The target is an ankyrin repeat domain-containing protein from Gammaproteobacteria.

Target sequence: MMNDEIEHNYQFERLLTAVLDEPEKVPAIVSEDRSILEERNCCDETALHWLAIENQLEGIALLRGLGAKISPWAIAHAIEAGSLDAVALMLELGGEPELEVCKKYLENRFWKLTKNQKRLVRSYFKQYGYEI

Starting nanobody, numbered sequentially along the chain: EVQLVESGGGLVQPGGSLRLSCAASGGTFSIHRMGWFRQAPGKEREFVAAILWRSGRTAYADSVKGRFTISADNSKNTAYLQMNSLKPEDTAVYYCAKLGADDSWDWGQGTLVTVSS

The two are predicted to dock like this:
């Protein structure tokens, strides 16, 4: 019997690898099976979520343009990681943040943000009608 | 299902070194938020080190800063904790863990490190 987690992780990695290495092939991959946009890795992350944490702006825009969802966790984890360009981009692209989680992560649990980085994040949220 | 397997623990004298490994089993591995924790006898599990795999950002507990180094090797689906200048206070079971999307940690089985004369 096939393990569904292994198959989902394989599909996640197939998409992510294409985004990073062969982005021109991504629209065809998605058109074959649109559900791949929401496949998750072993950490329960979609490809867009992974790209957000790693501040990979072109990949975020590509997948969003193809219909990928922007998880509220993606925004929060991008804050934690200091991937502030990805935070700004996801808000611009209509991502809806989980405000209480984002407020918590703004204080950084392990990877500390500077005062200037925190100010910038608050500015981004305010620009799109959110308060943190 | 992807599992984390720690190895490299053992008995070492004070001042010695050990390198712990955390291998993902069961498939291709995409760690980017992982860490090491430890639990000494009778104590709560405590944070040791964390890494963002691709960006390379690291964080360390104050008690190990300057002595321990966390790293990762994509080609081997393995993360490492290099532990130098070991002290008896470092004696503990060391766990590697990955941070899930819902902010939960997913733990390995642990590897025992004993620092003793």
């Amino acid at each position: 019997m096939m393990n569904d987690e292994i198959e989902h992780n394989y599909q996640f990695e197939r998409l992510l690898t294409a985004v990073l290495d062969e982005p021109e092939k991504v629209p065809a991959i998605v058109s074959e099976d649109r559900s791949i946009l929401e496949e998750r890795n072993c950490c329960d992350e979609t490809a867009l979520h992974w790209l957000a944490i790693e501040n990979q702006l072109e990949g975020i825009a590509l997948l969003r343009g193809l219909g990928a969802k922007i998880s509220p966790w993606a925004i929060a984890h991008a804050i934690e990681a200091g991937s502030l360009d990805a935070v700004a981009l996801m808000l611009e692209l209509g991502g809806e943040p989980e405000l209480e989680v984002c407020k918590k992560y703004l204080e950084n649990r392990f990877w500390k943000l500077t005062k200037n980085q925190k100010r910038l994040v608050r500015s981004y949220f305010k620009q799109y009608g959110y308060e943190i | 299902e992807v599992q984390l397997v720690e190895s490299g623990g053992g008995l070492v004298q004070p001042g010695g070194s050990l390198r712990l490994s955390c291998a993902a089993s069961g498939g291709t591995f995409s760690i980017h938020r992982m860490g090491w924790f430890r639990q000494a006898p009778g104590k709560e599990r405590e944070f040791v080190a964390a890494i963002l795999w691709r960006s390379g950002r690291t964080a360390y507990a104050d008690s190990v800063k300057g002595r321990f180094t966390i790293s990762a090797d994509n080609s081997k689906n393995t993360a490492y904790l290099q532990m130098n200048s070991l002290k008896p206070e470092d004696t503990a079971v060391y766990y590697c863990a990955k941070l899930g999307a819902d902010d939960s940690w997913d733990w390995g089985q642990g590897t025992l490190v004993t620092v003793s004369s």

All structures and outcomes here are computed rather than measured, with each effect reflecting how a model rates the predicted interface.

The first round edits the binder's leucine 52 to arginine in CDR2 and glycine 100 to leucine in CDR3. Leu52 rests on target Trp111, while Gly100 grazes target Cys43 and His77. Is there any binding benefit? No benefit and no harm are predicted, so the parent sequence, the best so far, stays. Arg52 keeps Trp111 and adds target Ala81, and Leu100 leans on Cys43, but lost contacts elsewhere may offset these gains.

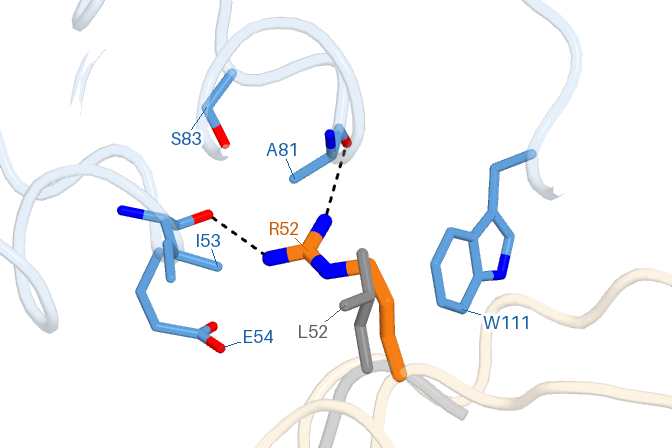
Leucine 52 to arginine near target Ala81 and Trp111, with the old side chain grey, the new one orange and target residues blue. In every panel, a dashed line is a polar contact in that particular model; the text counts only contacts that most of the models share.

In CDR1, binder His32 hydrogen-bonds to target Glu45, Trp50 and Glu54, and in CDR2 the Ser55 backbone also bonds to Glu54. Are histidine 32 to isoleucine and serine 55 to proline favourable together? No, they are predicted to be very unfavourable and are dropped. The model cannot place the binder reliably. Isoleucine has no polar side chain and proline no backbone NH, so either could be responsible.

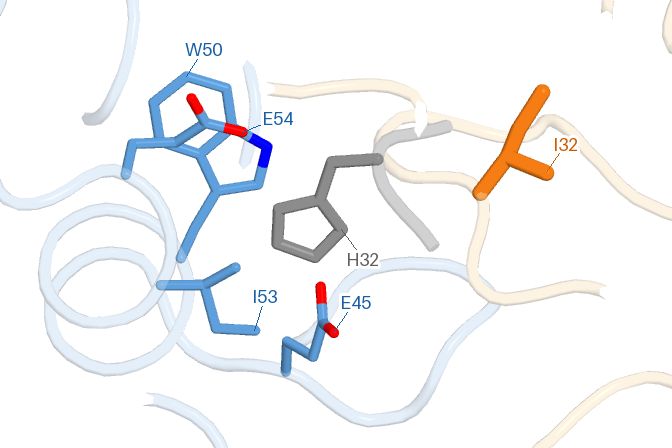
Histidine 32 to isoleucine, with target Glu45, Trp50, Ile53 and Glu54.

Does alanine 50 to glutamate, at a CDR2 position lying against target Trp111, improve or worsen binding? It greatly worsens predicted binding and is discarded. No trustworthy complex emerges, probably because a larger, charged group fits poorly against the tryptophan ring.

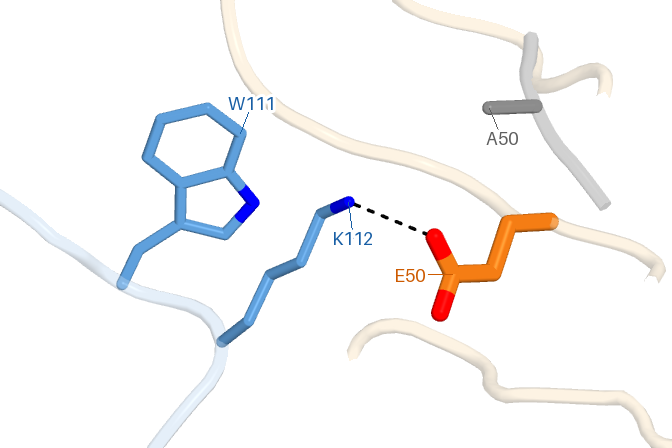
Alanine 50 to glutamate, with target Trp111 and Lys112.

Binder Leu99 in CDR3 only brushes target Cys43 and Glu80. Any benefit from leucine 99 to glycine? Yes, a predicted benefit, and the edit enters the parent sequence. Gly99 itself hardly reaches Cys43, but binder Ala101 now meets target Glu45. That small gain explains little, though a more flexible loop may settle more easily.

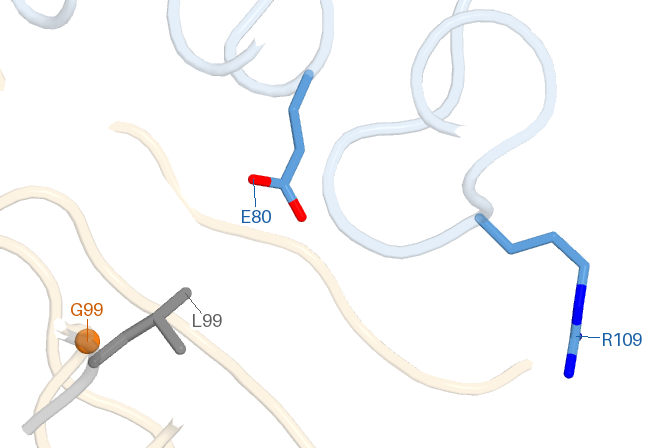
Leucine 99 to glycine, with target Glu80 and Arg109.

Could you say whether arginine 54 to tyrosine is favourable, given that this CDR2 arginine lies against target Leu20, Trp50 and Glu54? Yes, the prediction is favourable, and the edit is kept. Tyrosine retains Trp50 and Glu54, and its ring plausibly suits that partly aromatic surface. Binder Arg57 also gains a hydrogen bond to target Ser83, and Asp103 a salt bridge to target Arg109, although binder His32 loses its bond to Trp50.

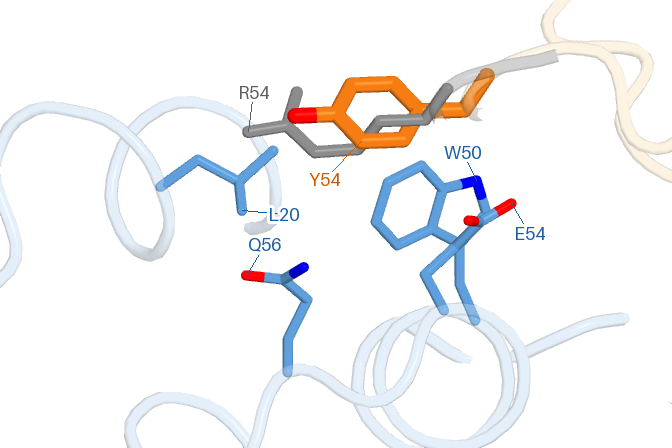
Arginine 54 to tyrosine, with target Leu20, Trp50, Glu54 and Gln56.

In CDR1, binder Phe29 sits on target Cys42, and Arg33 forms a salt bridge with target Glu45 while touching Ile53 and His77. Do phenylalanine 29 to histidine and arginine 33 to isoleucine improve or worsen binding? They worsen it sharply in the prediction, and neither is kept. The binder's placement becomes uncertain. Losing the salt bridge is a plausible cause, but the pair cannot be separated.

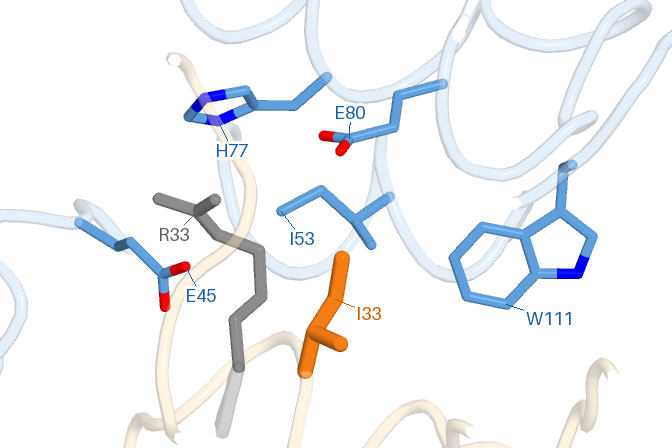
Arginine 33 to isoleucine, with target Glu45, Ile53, His77 and Glu80.

Is there any benefit from phenylalanine 29 to serine alone, replacing the binder ring that touches target Cys42? None. It is a large predicted liability, and the parent sequence stands. Again no dependable binding arrangement appears, suggesting that this version of CDR1 relies on the ring for packing or shape.

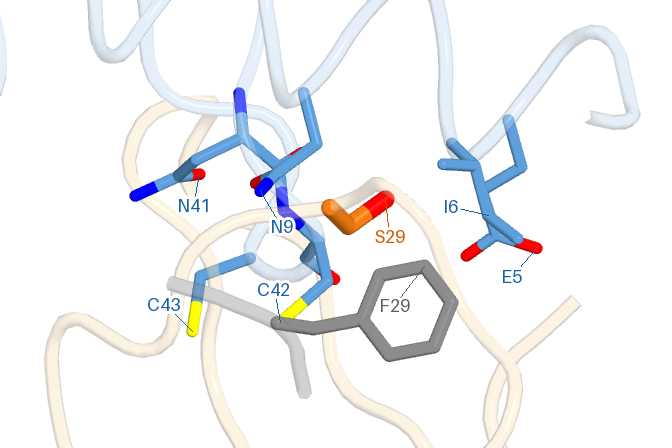
Phenylalanine 29 to serine, laid onto the earlier design's pose, with target Asn9, Asn41 and Cys42.

Binder Arg57 in CDR2 hydrogen-bonds to target Ser83 and the backbones of target Ile53 and Ala81, while binder Gly100 skims target Cys43 and His77. Are arginine 57 to tyrosine and glycine 100 to tryptophan favourable? No, the model finds them strongly unfavourable, and both are set aside. Tyr57 lies on target Trp111, and Trp100 on target Cys43 and Asp44. This packing may not repay the arginine's lost hydrogen bonds, though tryptophan's bulk could also hurt.

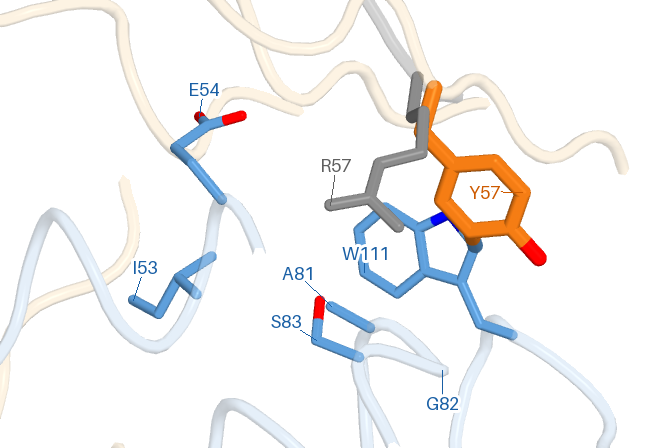
Arginine 57 to tyrosine, with target Ile53, Ala81, Ser83 and Trp111.

Can you tell whether histidine 32 to tyrosine with arginine 57 to asparagine improves or worsens binding? Binder His32 bonds to target Glu45 and Glu54, and Arg57 has the bonds just described. The pair worsens predicted binding and is not kept. Tyr32 touches target Glu45 and Ile53 without hydrogen bonding, and the shorter Asn57 keeps only the bond to target Ala81. Both losses may contribute.

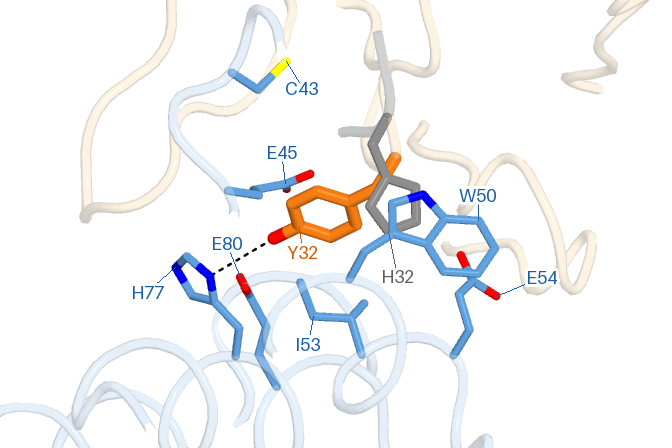
Histidine 32 to tyrosine, with target Glu45, Trp50, Ile53 and Glu54.

Any benefit from glycine 100 to arginine, where the binder makes only glancing contact with target Cys43 and His77? Yes, a benefit is predicted, and the edit joins the parent sequence. Arg100 lies along Cys43 and hydrogen-bonds to the backbone of target Cys42. Leucine and tryptophan also reached Cys43 in their paired edits, so the added bond may be what distinguishes arginine.

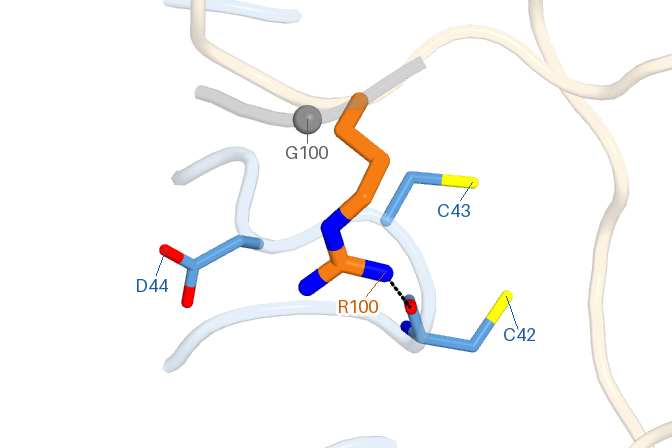
Glycine 100 to arginine, with target Cys42, Cys43 and Asp44.

Binder Phe29 now just grazes target Glu13, while His32 bonds to target Glu45 and Glu54 and contacts Trp50 and Ile53. Are phenylalanine 29 to serine and histidine 32 to proline favourable together? Yes, they are predicted to be favourable, and both carry forward. Ser29 hydrogen-bonds to target Asn9 and the Cys42 backbone, and Pro32 nestles against Glu45, Trp50 and Ile53. The backbones of binder Thr28 and Ser30 gain bonds too. Since serine failed in an earlier parent sequence, it probably needs a loop reshaped by proline, or help from Arg100.

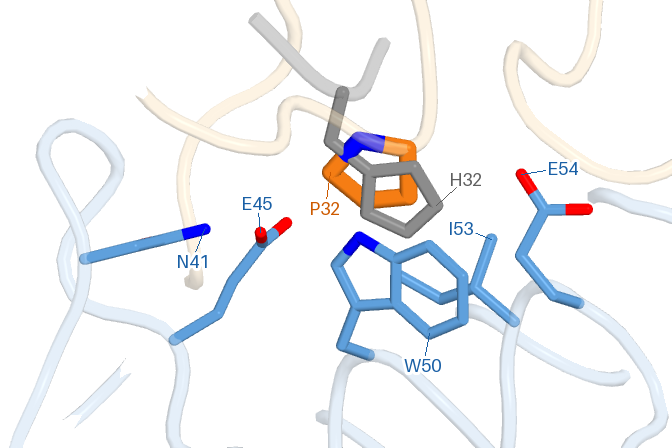
Histidine 32 to proline, with target Glu45, Trp50, Ile53 and Glu54.

Does alanine 59 to methionine, at a CDR2 position touching target Trp111, improve or worsen binding? Neither; it looks neutral in the model, so alanine stays. Methionine meets the same tryptophan and finds no new partner, so its extra length apparently adds little.

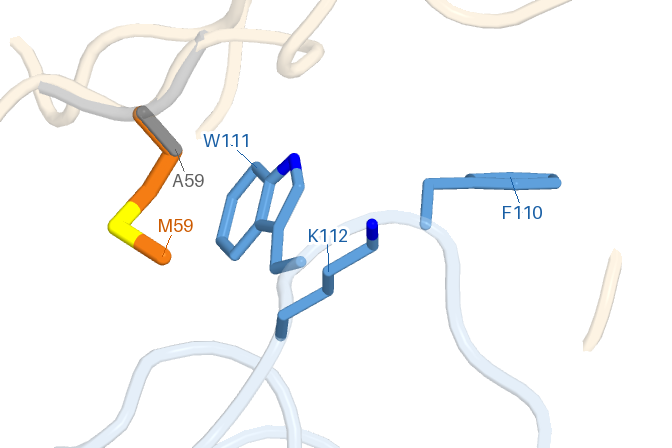
Alanine 59 to methionine, with target Phe110, Trp111 and Lys112.

Binder Pro32 fits against target Glu45, Trp50 and Ile53. Is there any benefit from proline 32 to tyrosine? None. It is a predicted liability, and proline remains. Tyr32 contacts target Phe12 and Trp50 instead, and binder Thr28 and Ser29 lose hydrogen bonds. Binder Arg100 gains a salt bridge to target Asp44, but the bulky ring seems to unsettle CDR1.

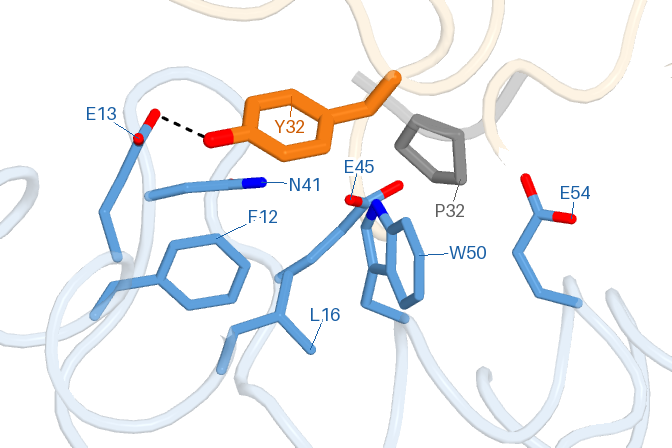
Proline 32 to tyrosine, with target Phe12, Glu45 and Trp50.

Could you say whether aspartate 102 to phenylalanine is favourable? This CDR3 residue touches target Trp73 and bonds through its backbone to target His77. No, it is computed to be highly unfavourable and is rejected. Phe102 keeps both interactions, so the local contacts do not explain the drop, although binder Thr28 and Ser29 each lose a hydrogen bond.

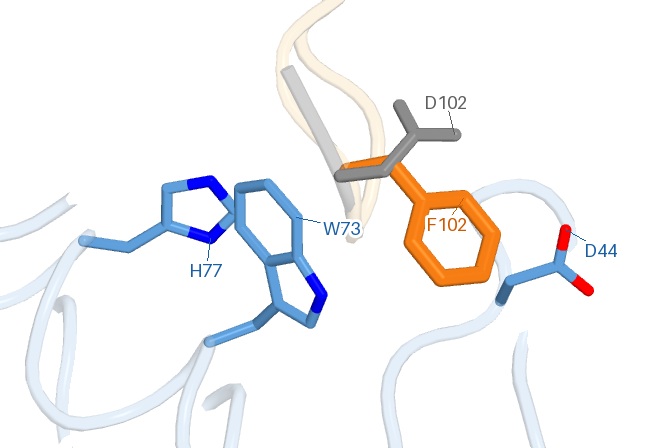
Aspartate 102 to phenylalanine, with target Asp44, Trp73 and His77.

Does proline 32 to phenylalanine, again at the binder position facing target Glu45, Trp50 and Ile53, improve or worsen binding? It worsens predicted binding, leaving the parent sequence unchanged. Phe32 scarcely reaches Glu45 and Trp50, and binder Ser29 and Ser30 lose hydrogen bonds. As with tyrosine, a large ring appears to disturb the loop.

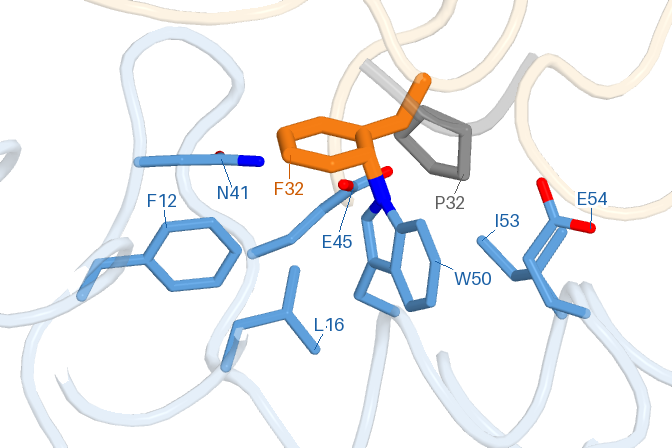
Proline 32 to phenylalanine, with target Glu45, Trp50 and Ile53.

Binder Ile31 in CDR1 covers target Cys42 and Cys43, and binder Trp53 in CDR2 makes a backbone hydrogen bond to target Glu54. Any benefit from isoleucine 31 to phenylalanine with tryptophan 53 to isoleucine? Yes, the model predicts a benefit, and both are adopted. Each new residue keeps the same partners, while binder Ser30 loses touch with target Trp50. The contacts do not explain the gain, and neither edit can be credited alone.

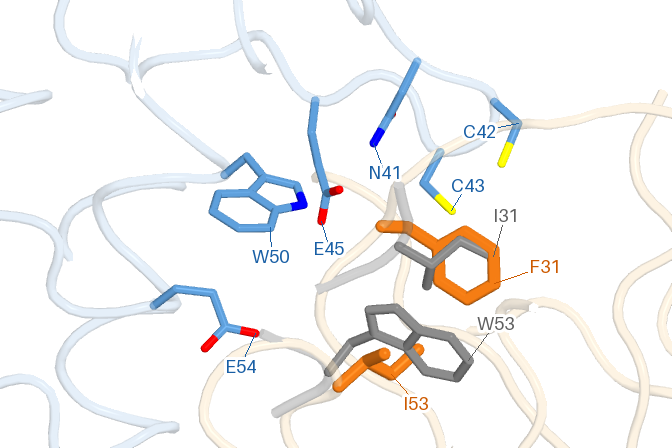
Isoleucine 31 to phenylalanine and tryptophan 53 to isoleucine, with target Cys42, Cys43 and Glu54.

Binder Ser30 hydrogen-bonds to target Glu13 and Asn41, and Leu52 rests on target Ala81 and Trp111. Are serine 30 to leucine and leucine 52 to lysine favourable? No, they are predicted to be very unfavourable and are dropped. Leu30 makes no lasting target contact. Lys52 adds bonds to Ala81 and target Ser83, but binder Arg33 loses its salt bridge to target Glu45, and Arg57 its backbone bond to Trp111. Those losses probably outweigh the gains.

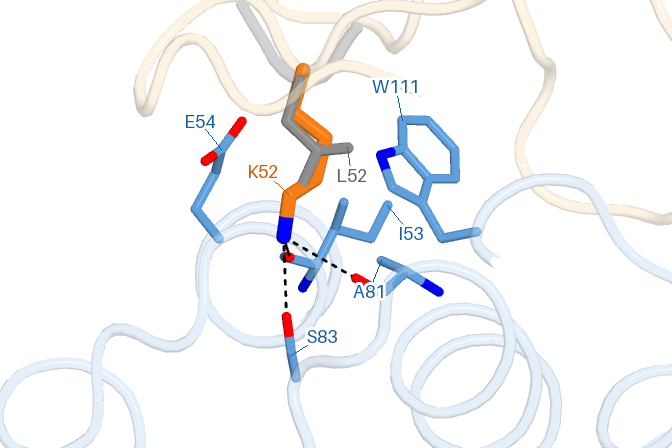
Leucine 52 to lysine, with target Glu54, Ala81, Ser83 and Trp111.

The best design overall carries Ser29, Phe31, Pro32, Ile53, Tyr54, Gly99 and Arg100, and its confidently modelled interface is predicted to be far better than the starting one.

Final sequence: EVQLVESGGGLVQPGGSLRLSCAASGGTSSFPRMGWFRQAPGKEREFVAAILIYSGRTAYADSVKGRFTISADNSKNTAYLQMNSLKPEDTAVYYCAKGRADDSWDWGQGTLVTVSS

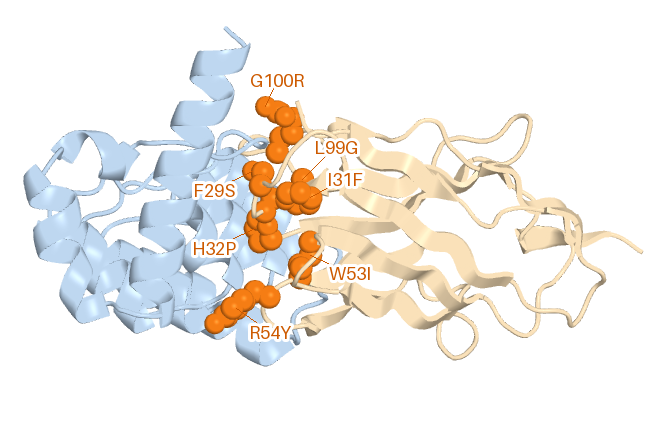
The final complex, with the target pale blue, the binder pale orange and side chains that differ from the start as orange spheres.

What, then, does this target want? The predictions favour a CDR1 with small hydrogen-bonding residues at 29 and 30, facing target Asn9, Glu13, Asn41 and Cys42, together with compact Pro32 against target Trp50 and positive Arg33 beside target Glu45 and Glu80. In CDR2, they favour aromatic Tyr54 on target Trp50, a long hydrogen-bond donor at 57 reaching target Ala81 and Ser83, and nonpolar residues at 50, 52 and 59 around target Trp111. In CDR3, they favour glycine at 99, arginine at 100 and aspartate at 102. Binder Phe31 and Ile53 are supported only as a pair.

The predictions argue against glutamate at binder position 50, tyrosine or phenylalanine at 32, phenylalanine at 102, and serine at 29 without its accompanying edits. Replacing Ser30, Arg33, Ser55 or Arg57 also looks risky, although each is tested only alongside another edit.